Q: The target is a ubiquinol-cytochrome c chaperone domain-containing protein from Alphaproteobacteria, possibly just one domain of it: MPFRKFKERRRREQIAHDLYVAVINQARLADFYLRFAVPDTLDGRFDLIVLHAFLVMRRLRQVAAEEGGEEAREVAQTLFDLMFADMDQNLRELGVSDMSVGKRVKQMARAFYGRAAAYDDALDSGGAGLAEALRRNLYGTVEGEVAAEAVEGVAGYLLAQSKFLAGQTAAALMAGQVAFQAPEGGS

The starting design is a 92-residue minibinder: MRKRVRDYFDSYEDYVVDMVAESLISVAKNSDSSYSKAGIDEDGKVYVETDSGTYRYSTSAIFRVLRWIVPDEEEFEYWAKRVLEILKERSQ

Here is the predicted structure of the unmutated complex.
């Protein structure tokens, strides 16, 4: 293995890890459960991680397009794989069998791209259809109605966060640095 | 070495095709169901059969989802053609 390619891989892994830590720290904020009624379950917690990972990956795709950078695309791929490697580990720590973990990880990874495309289309359209996508993908396990203001609150949060991330430099992201606004901080 | 999502699949081809088909299903309906069959119909549209019905998509919908799965430009151009070929083969 060429020495340069080995160092580049380790750097990408460190960048993706640092970005993932930021994703996890934001996704676990109590406001999502207490104020926005996201289920405080394994599914709801994972769906919030997916939502925030999507935002970072979307920003990395913009960096790649603006800078012509293959490295940003590689970091986004590494972040995606890290997120599901972490899921695999968490399921195993809960005692889930090897067969069930593999099936669960595949199922959740398959759901990621459909969610990403839906959220991306909605964000590109100024939020059109975003509440519907959230009801399906963030609140999908909730029996009964979810209050409209809770769903619209998360939709507003996602729109504002997308704009906030767009203001952060490519150099910062490629150094593993990303900041998020608090949910009530809105715009 | 950390496990990559594609390492859960028998081949990279299976990974790309399966992820495209399932992602289209996920966009179209709120369901955990997997697809049972996918292909290309007589009008050149992609169809995906599920236990709740058959969904049809333009190739642009496939490319939108595929762009997320295979973001590298050269790989994307290859897989855009390859996914359509595989789906056409499966429809026969």
């Amino acid at each position: 293995m060429p020495f340069r390619k080995f160092k580049e891989r380790r750097r990408r892994e460190q960048i993706a890890h640092d970005l993932y830590v930021a994703v996890i720290n934001q996704a676990r904020l109590a406001d999502f459960y207490l104020r926005f009624a996201v289920p405080d379950t394994l599914d709801g917690r994972f769906d919030l991680i997916v939502l925030h990972a999507f935002l970072v990956m979307r920003r990395l795709r913009q960096v790649a397009a603006e800078e012509g950078g293959e490295e940003a695309r590689e970091v986004a791929q590494t972040l995606f794989d890290l997120m599901f490697a972490d899921m695999d580990q968490n399921l195993r720590e809960l005692g889930v069998s090897d067969m069930s973990v593999g099936k669960r990880v595949k199922q959740m990874a398959r759901a990621f791209y459909g969610r990403a495309a839906a959220y991306d289309d909605a964000l590109d359209s100024g939020g059109a259809g975003l509440a519907e996508a959230l009801r399906r993908n963030l609140y999908g396990t909730v029996e009964g109605e979810v209050a409209a203001e809770a769903v619209e609150g998360v939709a507003g949060y996602l729109l504002a966060q997308s704009k906030f991330l767009a203001g952060q430099t490519a150099a910062a992201l490629m150094a593993g640095q990303v900041a998020f606004q608090a949910p009530e901080g809105g715009s | 070495m950390r496990k990559r999502v594609r390492d859960y699949f028998d081949s990279y081809e299976d990974y790309v095709v399966d992820m495209v088909a399932e992602s289209l299903i996920s966009v179209a309906k709120n369901s955990d169901s997997s697809y049972s069959k996918a292909g290309i119909d007589e009008d050149g549209k992609v169809y995906v059969e599920t236990d709740s019905g058959t969904y049809r998509y333009s190739t642009s919908a496939i490319f939108r989802v595929l762009r997320w799965i295979v973001p590298d430009e050269e790989e994307f151009e290859y897989w855009a053609k390859r996914v359509l070929e595989i789906l056409k083969e499966r429809s026969q």

Where do they meet?

A: On a helical face of the target. The binder's opening loop lies against target Phe80, Phe84 and Lys106, its first helix crosses target Arg110 and Tyr113, and its second helix sets Trp68 among target Phe54, Met57, Arg58 and their neighbours. All structures and outcomes here are a model's predictions, not experimental measurements.

Q: What does S23A do in the binder's first helix?

A: It scores about level with the start, which remains the running best. Ser23 hydrogen-bonds to the backbone of target Arg110 and rests against target Tyr113. Alanine keeps the Tyr113 contact but lacks the hydroxyl for the bond, which seems to cost little here.

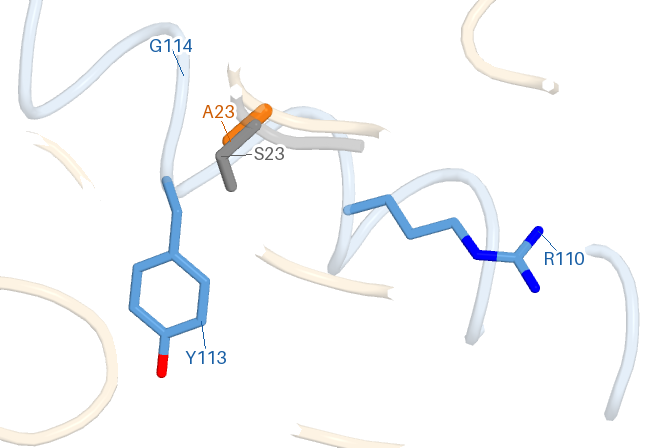
S23A beside target Arg110, Tyr113 and Gly114, with the old side chain gray, the new one orange and target residues blue. Each close-up shows one of several predicted models, with close polar atoms joined by dashes; a bond that most other predictions lack is treated as absent in the text.

Q: And S23A together with its neighbour E22N?

A: This mutant scores above the start and becomes the running best. Asn22 leans on target Arg110 as glutamate did, while Ala23 again gives up the backbone bond. Since S23A alone is neutral, the shorter, uncharged side chain at 22 is the likely source of the gain.

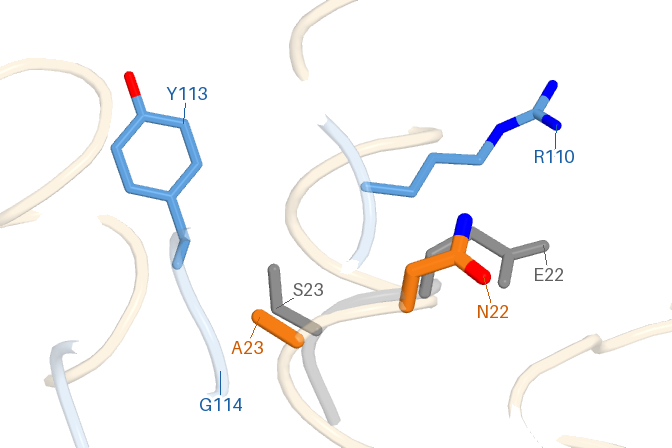
E22N and S23A with target Arg110, Tyr113 and Gly114.

Q: What if A23S now restores the serine?

A: Predicted affinity is higher, and the running best now differs from the start only by E22N. Ser23 regains its bond to the target's Arg110 backbone, and binder Tyr8 adds a backbone hydrogen bond with target Lys106. The hydroxyl apparently helps once Asn22 is beside it.

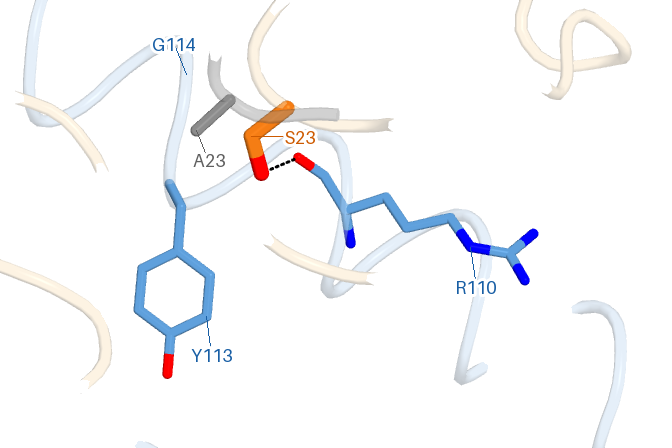
A23S with target Arg110, Tyr113 and Gly114.

Q: How about M19G in the first helix with R64E in the second?

A: The pair scores far below the running best. Met19 covers target Ala109, Arg110 and Tyr113, and Arg64 forms a salt bridge with target Asp121; neither replacement holds a steady contact. Glycine removes nonpolar bulk and may loosen the helix, while glutamate reverses a complementary charge, so either could be responsible.

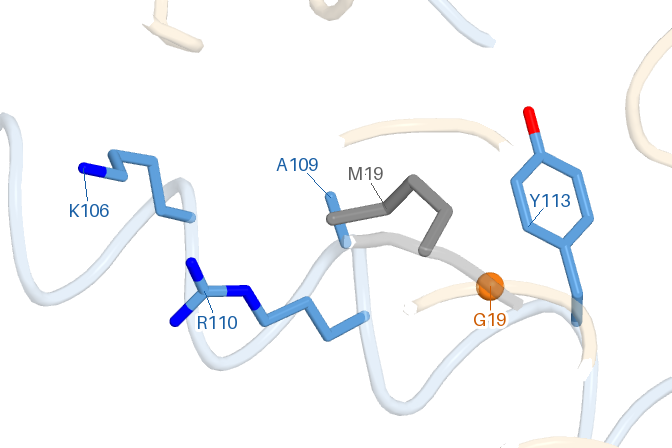
M19G with target Lys106, Ala109, Arg110 and Tyr113.

Q: What comes of N30D, in the loop after the first helix?

A: It is superior by the score and is carried forward. Neither asparagine nor aspartate has a stable target contact in this comparison. Elsewhere, binder Trp68 gains a hydrogen bond to target Asp120, but the local contacts don't explain the improvement.

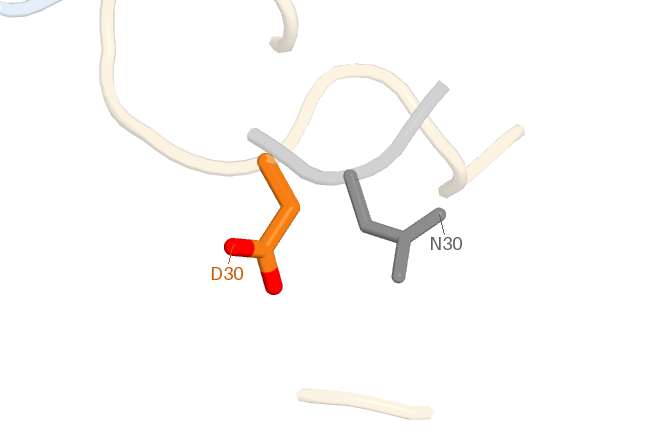
N30D, with no target residue near enough to draw.

Q: And I69R in the second helix, with P71E in the loop beyond?

A: This is expected to be a much weaker binder, and the model cannot place it confidently. In the running best, Ile69 touches target Tyr113 and Pro71 touches target Arg73. Putting charges at these nonpolar positions may disrupt that fit, though the two effects can't be separated.

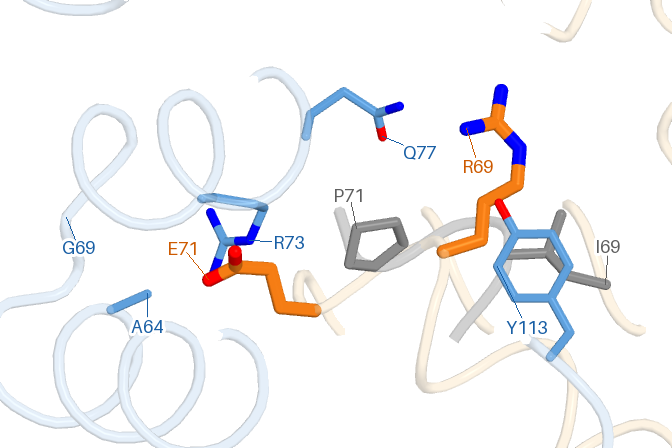
I69R and P71E overlaid on the earlier design's pose, with target residues including Arg73, Gln77 and Tyr113.

Q: What happens when N22E returns glutamate to the first helix?

A: Predicted affinity is far lower. Glu22 keeps asparagine's contact with target Arg110 and even adds a salt bridge to it. However, binder Tyr8 loses its backbone bond with target Lys106, and binder Pro71 leaves target Arg73. The new charge pair may come at the expense of the wider fit.

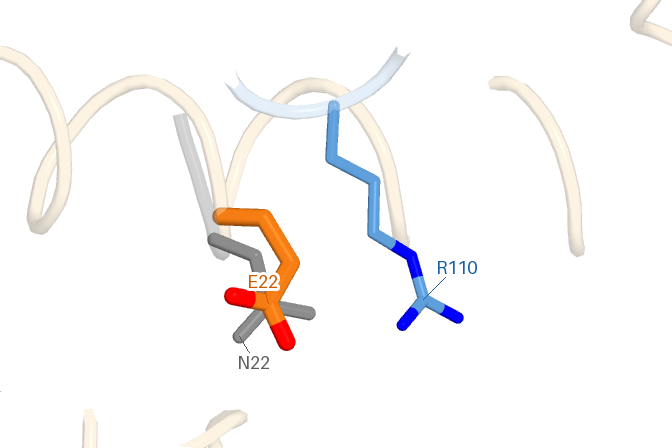
N22E with target Arg110.

Q: How does Y15E fare, earlier in that helix?

A: It is greatly inferior by the score. Tyr15 hydrogen-bonds to target Tyr113, whereas glutamate pairs with target Arg110 instead. Binder Met19 also loses its hold on target Ala109 and Arg110, suggesting that the long aromatic side chain helps seat this helix.

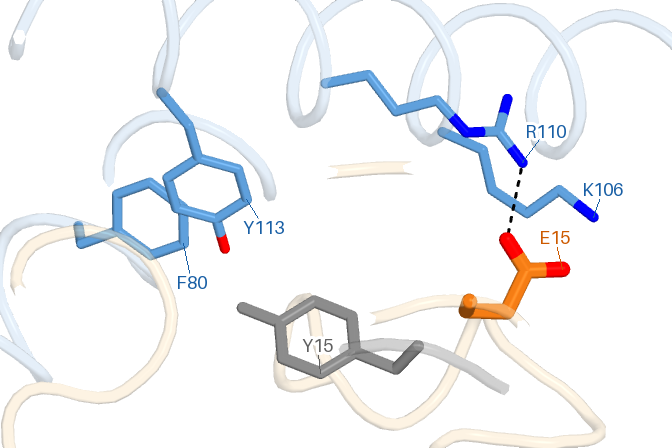
Y15E with target Phe80, Lys106, Arg110 and Tyr113.

Q: What about V5N in the opening loop?

A: The mutant scores far below the running best. Val5 nestles against target Phe80 and Phe84 and has a backbone hydrogen bond with target Asp81. Asparagine keeps Phe84 but trades the others for target Val105 and Ala109. A polar amide probably suits this greasy patch poorly.

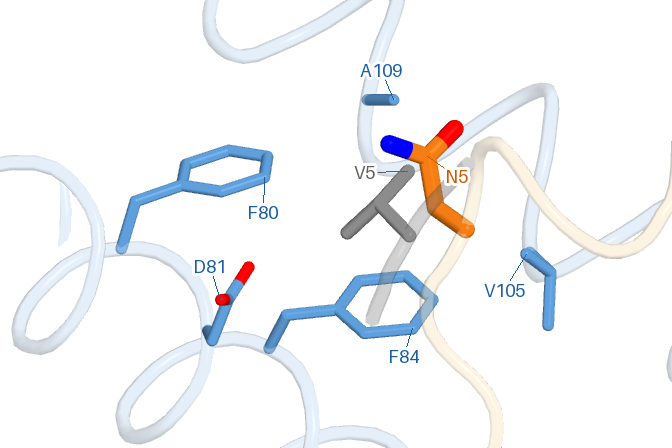
V5N with target Phe80, Asp81, Phe84, Val105 and Ala109.

Q: And V5K there, combined with S26Q in the first helix?

A: Predicted affinity is much lower, with no reliable binding arrangement. Lysine puts a charge where valine met target Phe80 and Phe84, a plausible penalty. Ser26 only grazes the target around Arg110 and Arg136, but the larger glutamine could also contribute.

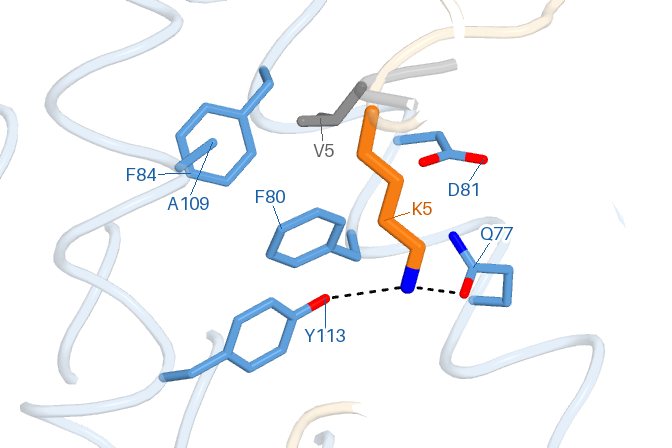
V5K with target residues including Phe80, Asp81 and Phe84.

Q: What does N22Q do, lengthening the amide by one carbon?

A: It scores below the running best. Glutamine still lies against target Arg110, but binder Ser23, Tyr8 and Val27 lose backbone-mediated hydrogen bonds with the target. Since glutamate and glutamine both trail asparagine, length seems to matter here, and not just charge.

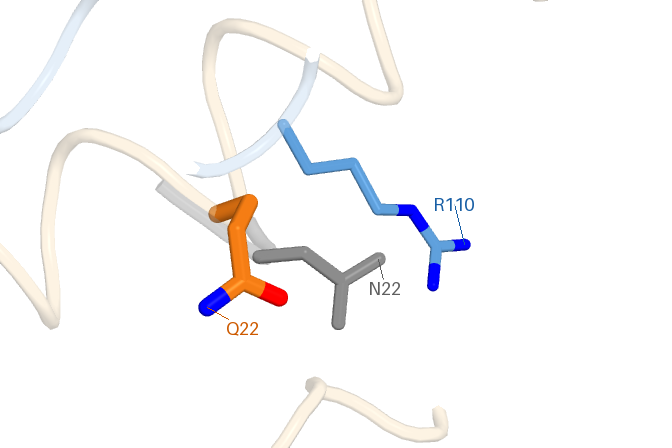
N22Q with target Arg110.

Q: How do S26D and I69F fare, one in each helix?

A: Together they are far inferior by the score. Asp26 reaches target Gly114, where serine only skimmed the surface, and Phe69 keeps isoleucine's contact with target Tyr113. Binder Tyr8 loses its backbone bond with target Lys106, but the contacts hardly account for so large a drop.

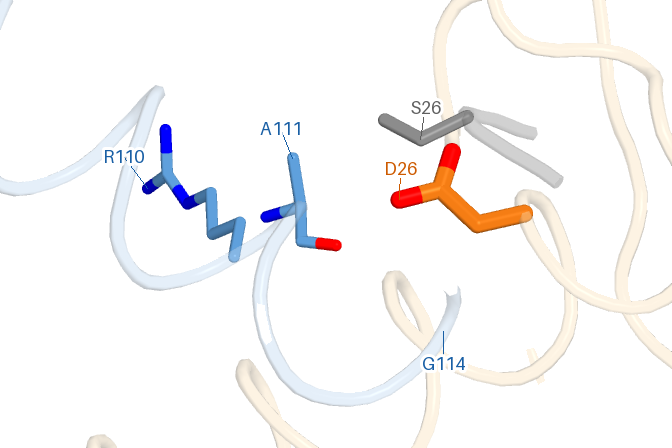
S26D with target Arg110, Ala111 and Gly114.

Q: What of V5W in the opening loop with D18E in the first helix?

A: A much weaker binder is expected. Glu18 preserves aspartate's salt bridge to target Arg110, while Trp5 loses valine's contacts and finds no lasting substitute. Tryptophan may be too bulky for the spot beside target Phe80 and Phe84, although its effect isn't isolated.

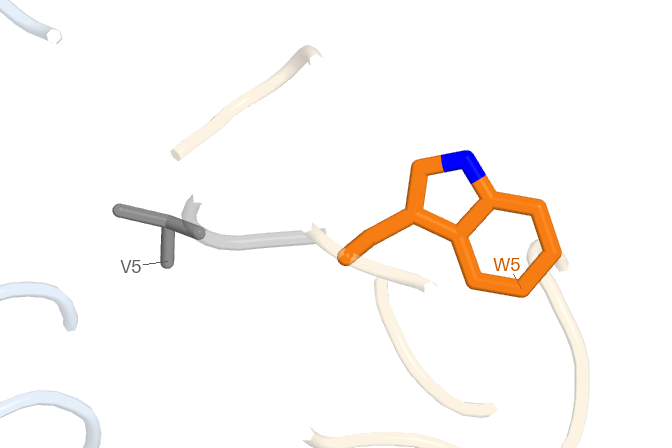
V5W, with the old binder overlaid on the new pose and no target residue within drawing range.

Q: And F9Q in the opening loop, paired with S23A?

A: This mutant scores far lower, and its placement on the target is uncertain. The replacements remove the ring that rests on target Lys106 and the hydroxyl that bonds to target Arg110. Earlier serine and alanine exchanges at 23 have smaller effects, which hints that Phe9 matters without proving it.

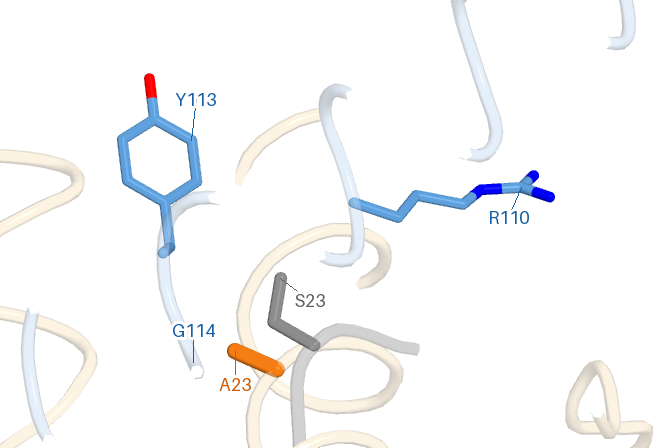
S23A with target Arg110, Tyr113 and Gly114.

Q: What about R67D in the second helix and D72N in the following loop?

A: Predicted affinity is lower. Arg67 only brushes target Arg61, whereas aspartate makes a salt bridge and a backbone hydrogen bond with it. Asn72 removes a like-charge encounter with target Glu70. Both look helpful, so the result is unexplained, unless binder Pro71 losing target Arg73 outweighs them.

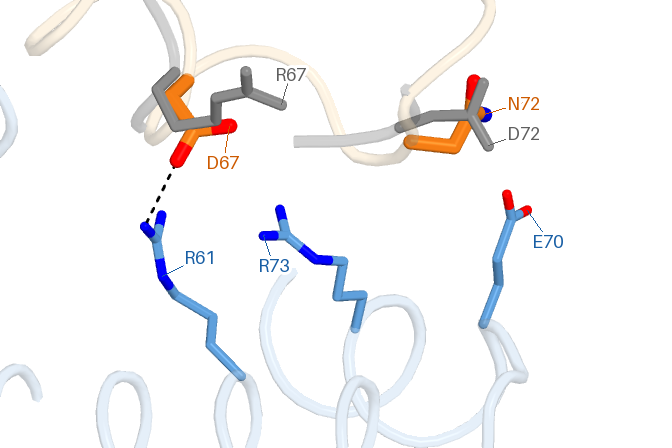
R67D and D72N with target Arg61, Glu70 and Arg73.

Q: And R67K, which keeps the positive charge?

A: It is inferior by the score. Lysine forms a salt bridge with target Asp120 that arginine lacked, while binder Val27 loses a backbone hydrogen bond with target Arg136. The local gain may be offset by a shift elsewhere.

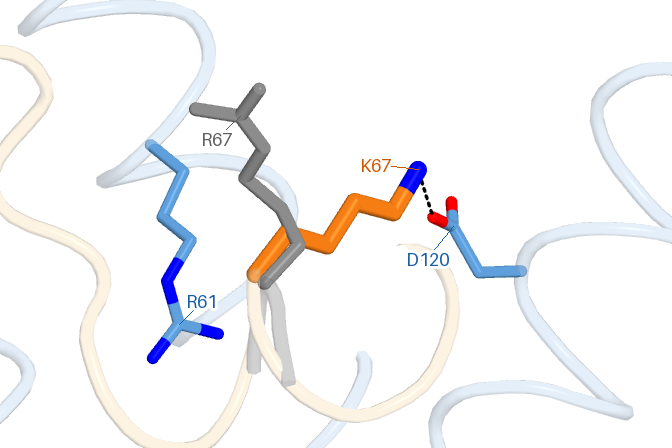
R67K with target Arg61 and Asp120.

Q: What do A21I and A28Q do in the first helix?

A: The mutant is expected to be a stronger binder and becomes the running best. Neither new side chain touches the target steadily, and of the alanines only Ala28 grazed it, at Arg136. Elsewhere, binder Val5 gains target Ala109 while losing its bond with target Asp81, binder Tyr8 bonds to target Arg92, and binder Ser23 settles against target Arg110. The benefit is probably indirect and can't be assigned to either replacement.

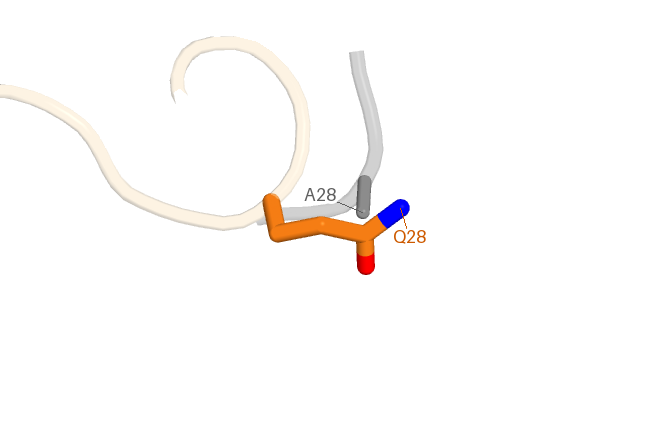
A28Q, with no target residue close enough to show.

Q: How about D18R with S26A, in the same helix?

A: They score far below the new running best. Asp18's salt bridge to target Arg110 disappears, as does the hydrogen bond Ser26 now makes to that residue's backbone. Arginine may be repelled and alanine has no hydroxyl, so both could contribute.

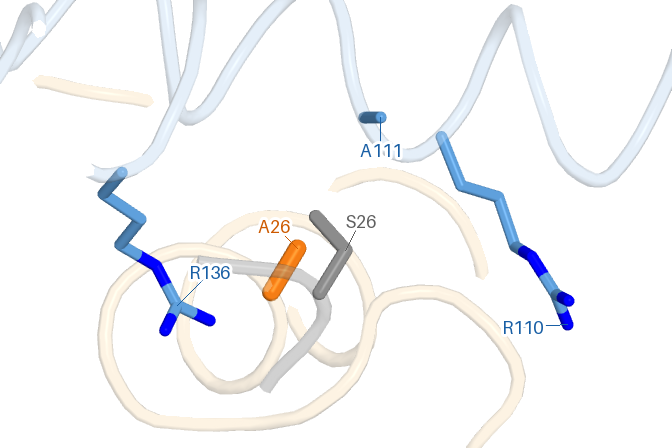
S26A with target Arg110, Ala111 and Arg136.

Q: Which design is best overall?

A: The one carrying A21I, E22N, A28Q and N30D, which scores far above the start and has a confidently predicted interface: MRKRVRDYFDSYEDYVVDMVINSLISVQKDSDSSYSKAGIDEDGKVYVETDSGTYRYSTSAIFRVLRWIVPDEEEFEYWAKRVLEILKERSQ

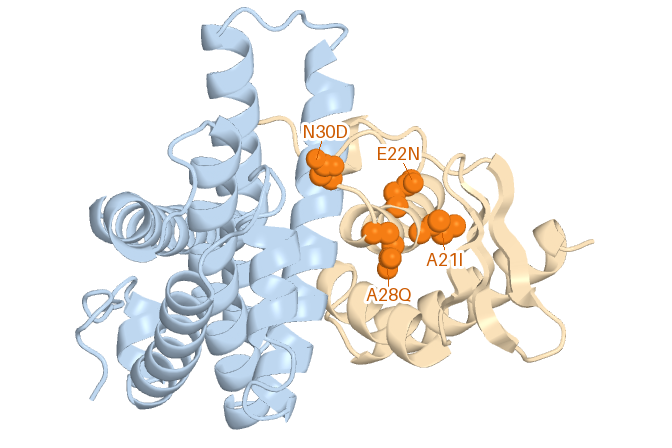
The whole final complex, with the target pale blue, the binder pale orange and side chains that differ from the start as orange spheres.

Q: So what does this target want from a binder?

A: In the binder's opening loop, the predictions favor compact, nonpolar Val5 against target Phe80 and Phe84, with aromatic Tyr8 and Phe9 along target Lys106. In the first helix, they favor Tyr15 bonding to target Tyr113, and a group surrounding target Arg110: acidic Asp18, nonpolar Met19, short neutral Asn22, and the hydroxyls of Ser23 and Ser26. The second helix supplies Arg64 for target Asp121, Ile69 for target Tyr113, and the broad Trp68 ring near target Phe54 and Met57. Support for Tyr8 and Trp68 comes from contacts alone, and several other positions change only in pairs.

The predictions disfavor a polar residue at binder position 5, and possibly a charged or bulky one, along with glutamate at 15 and the longer glutamate or glutamine at 22. Mutants that add a salt bridge repeatedly score lower while shedding other contacts, so the favored approach preserves the existing network and leaves room for replacements away from direct contact.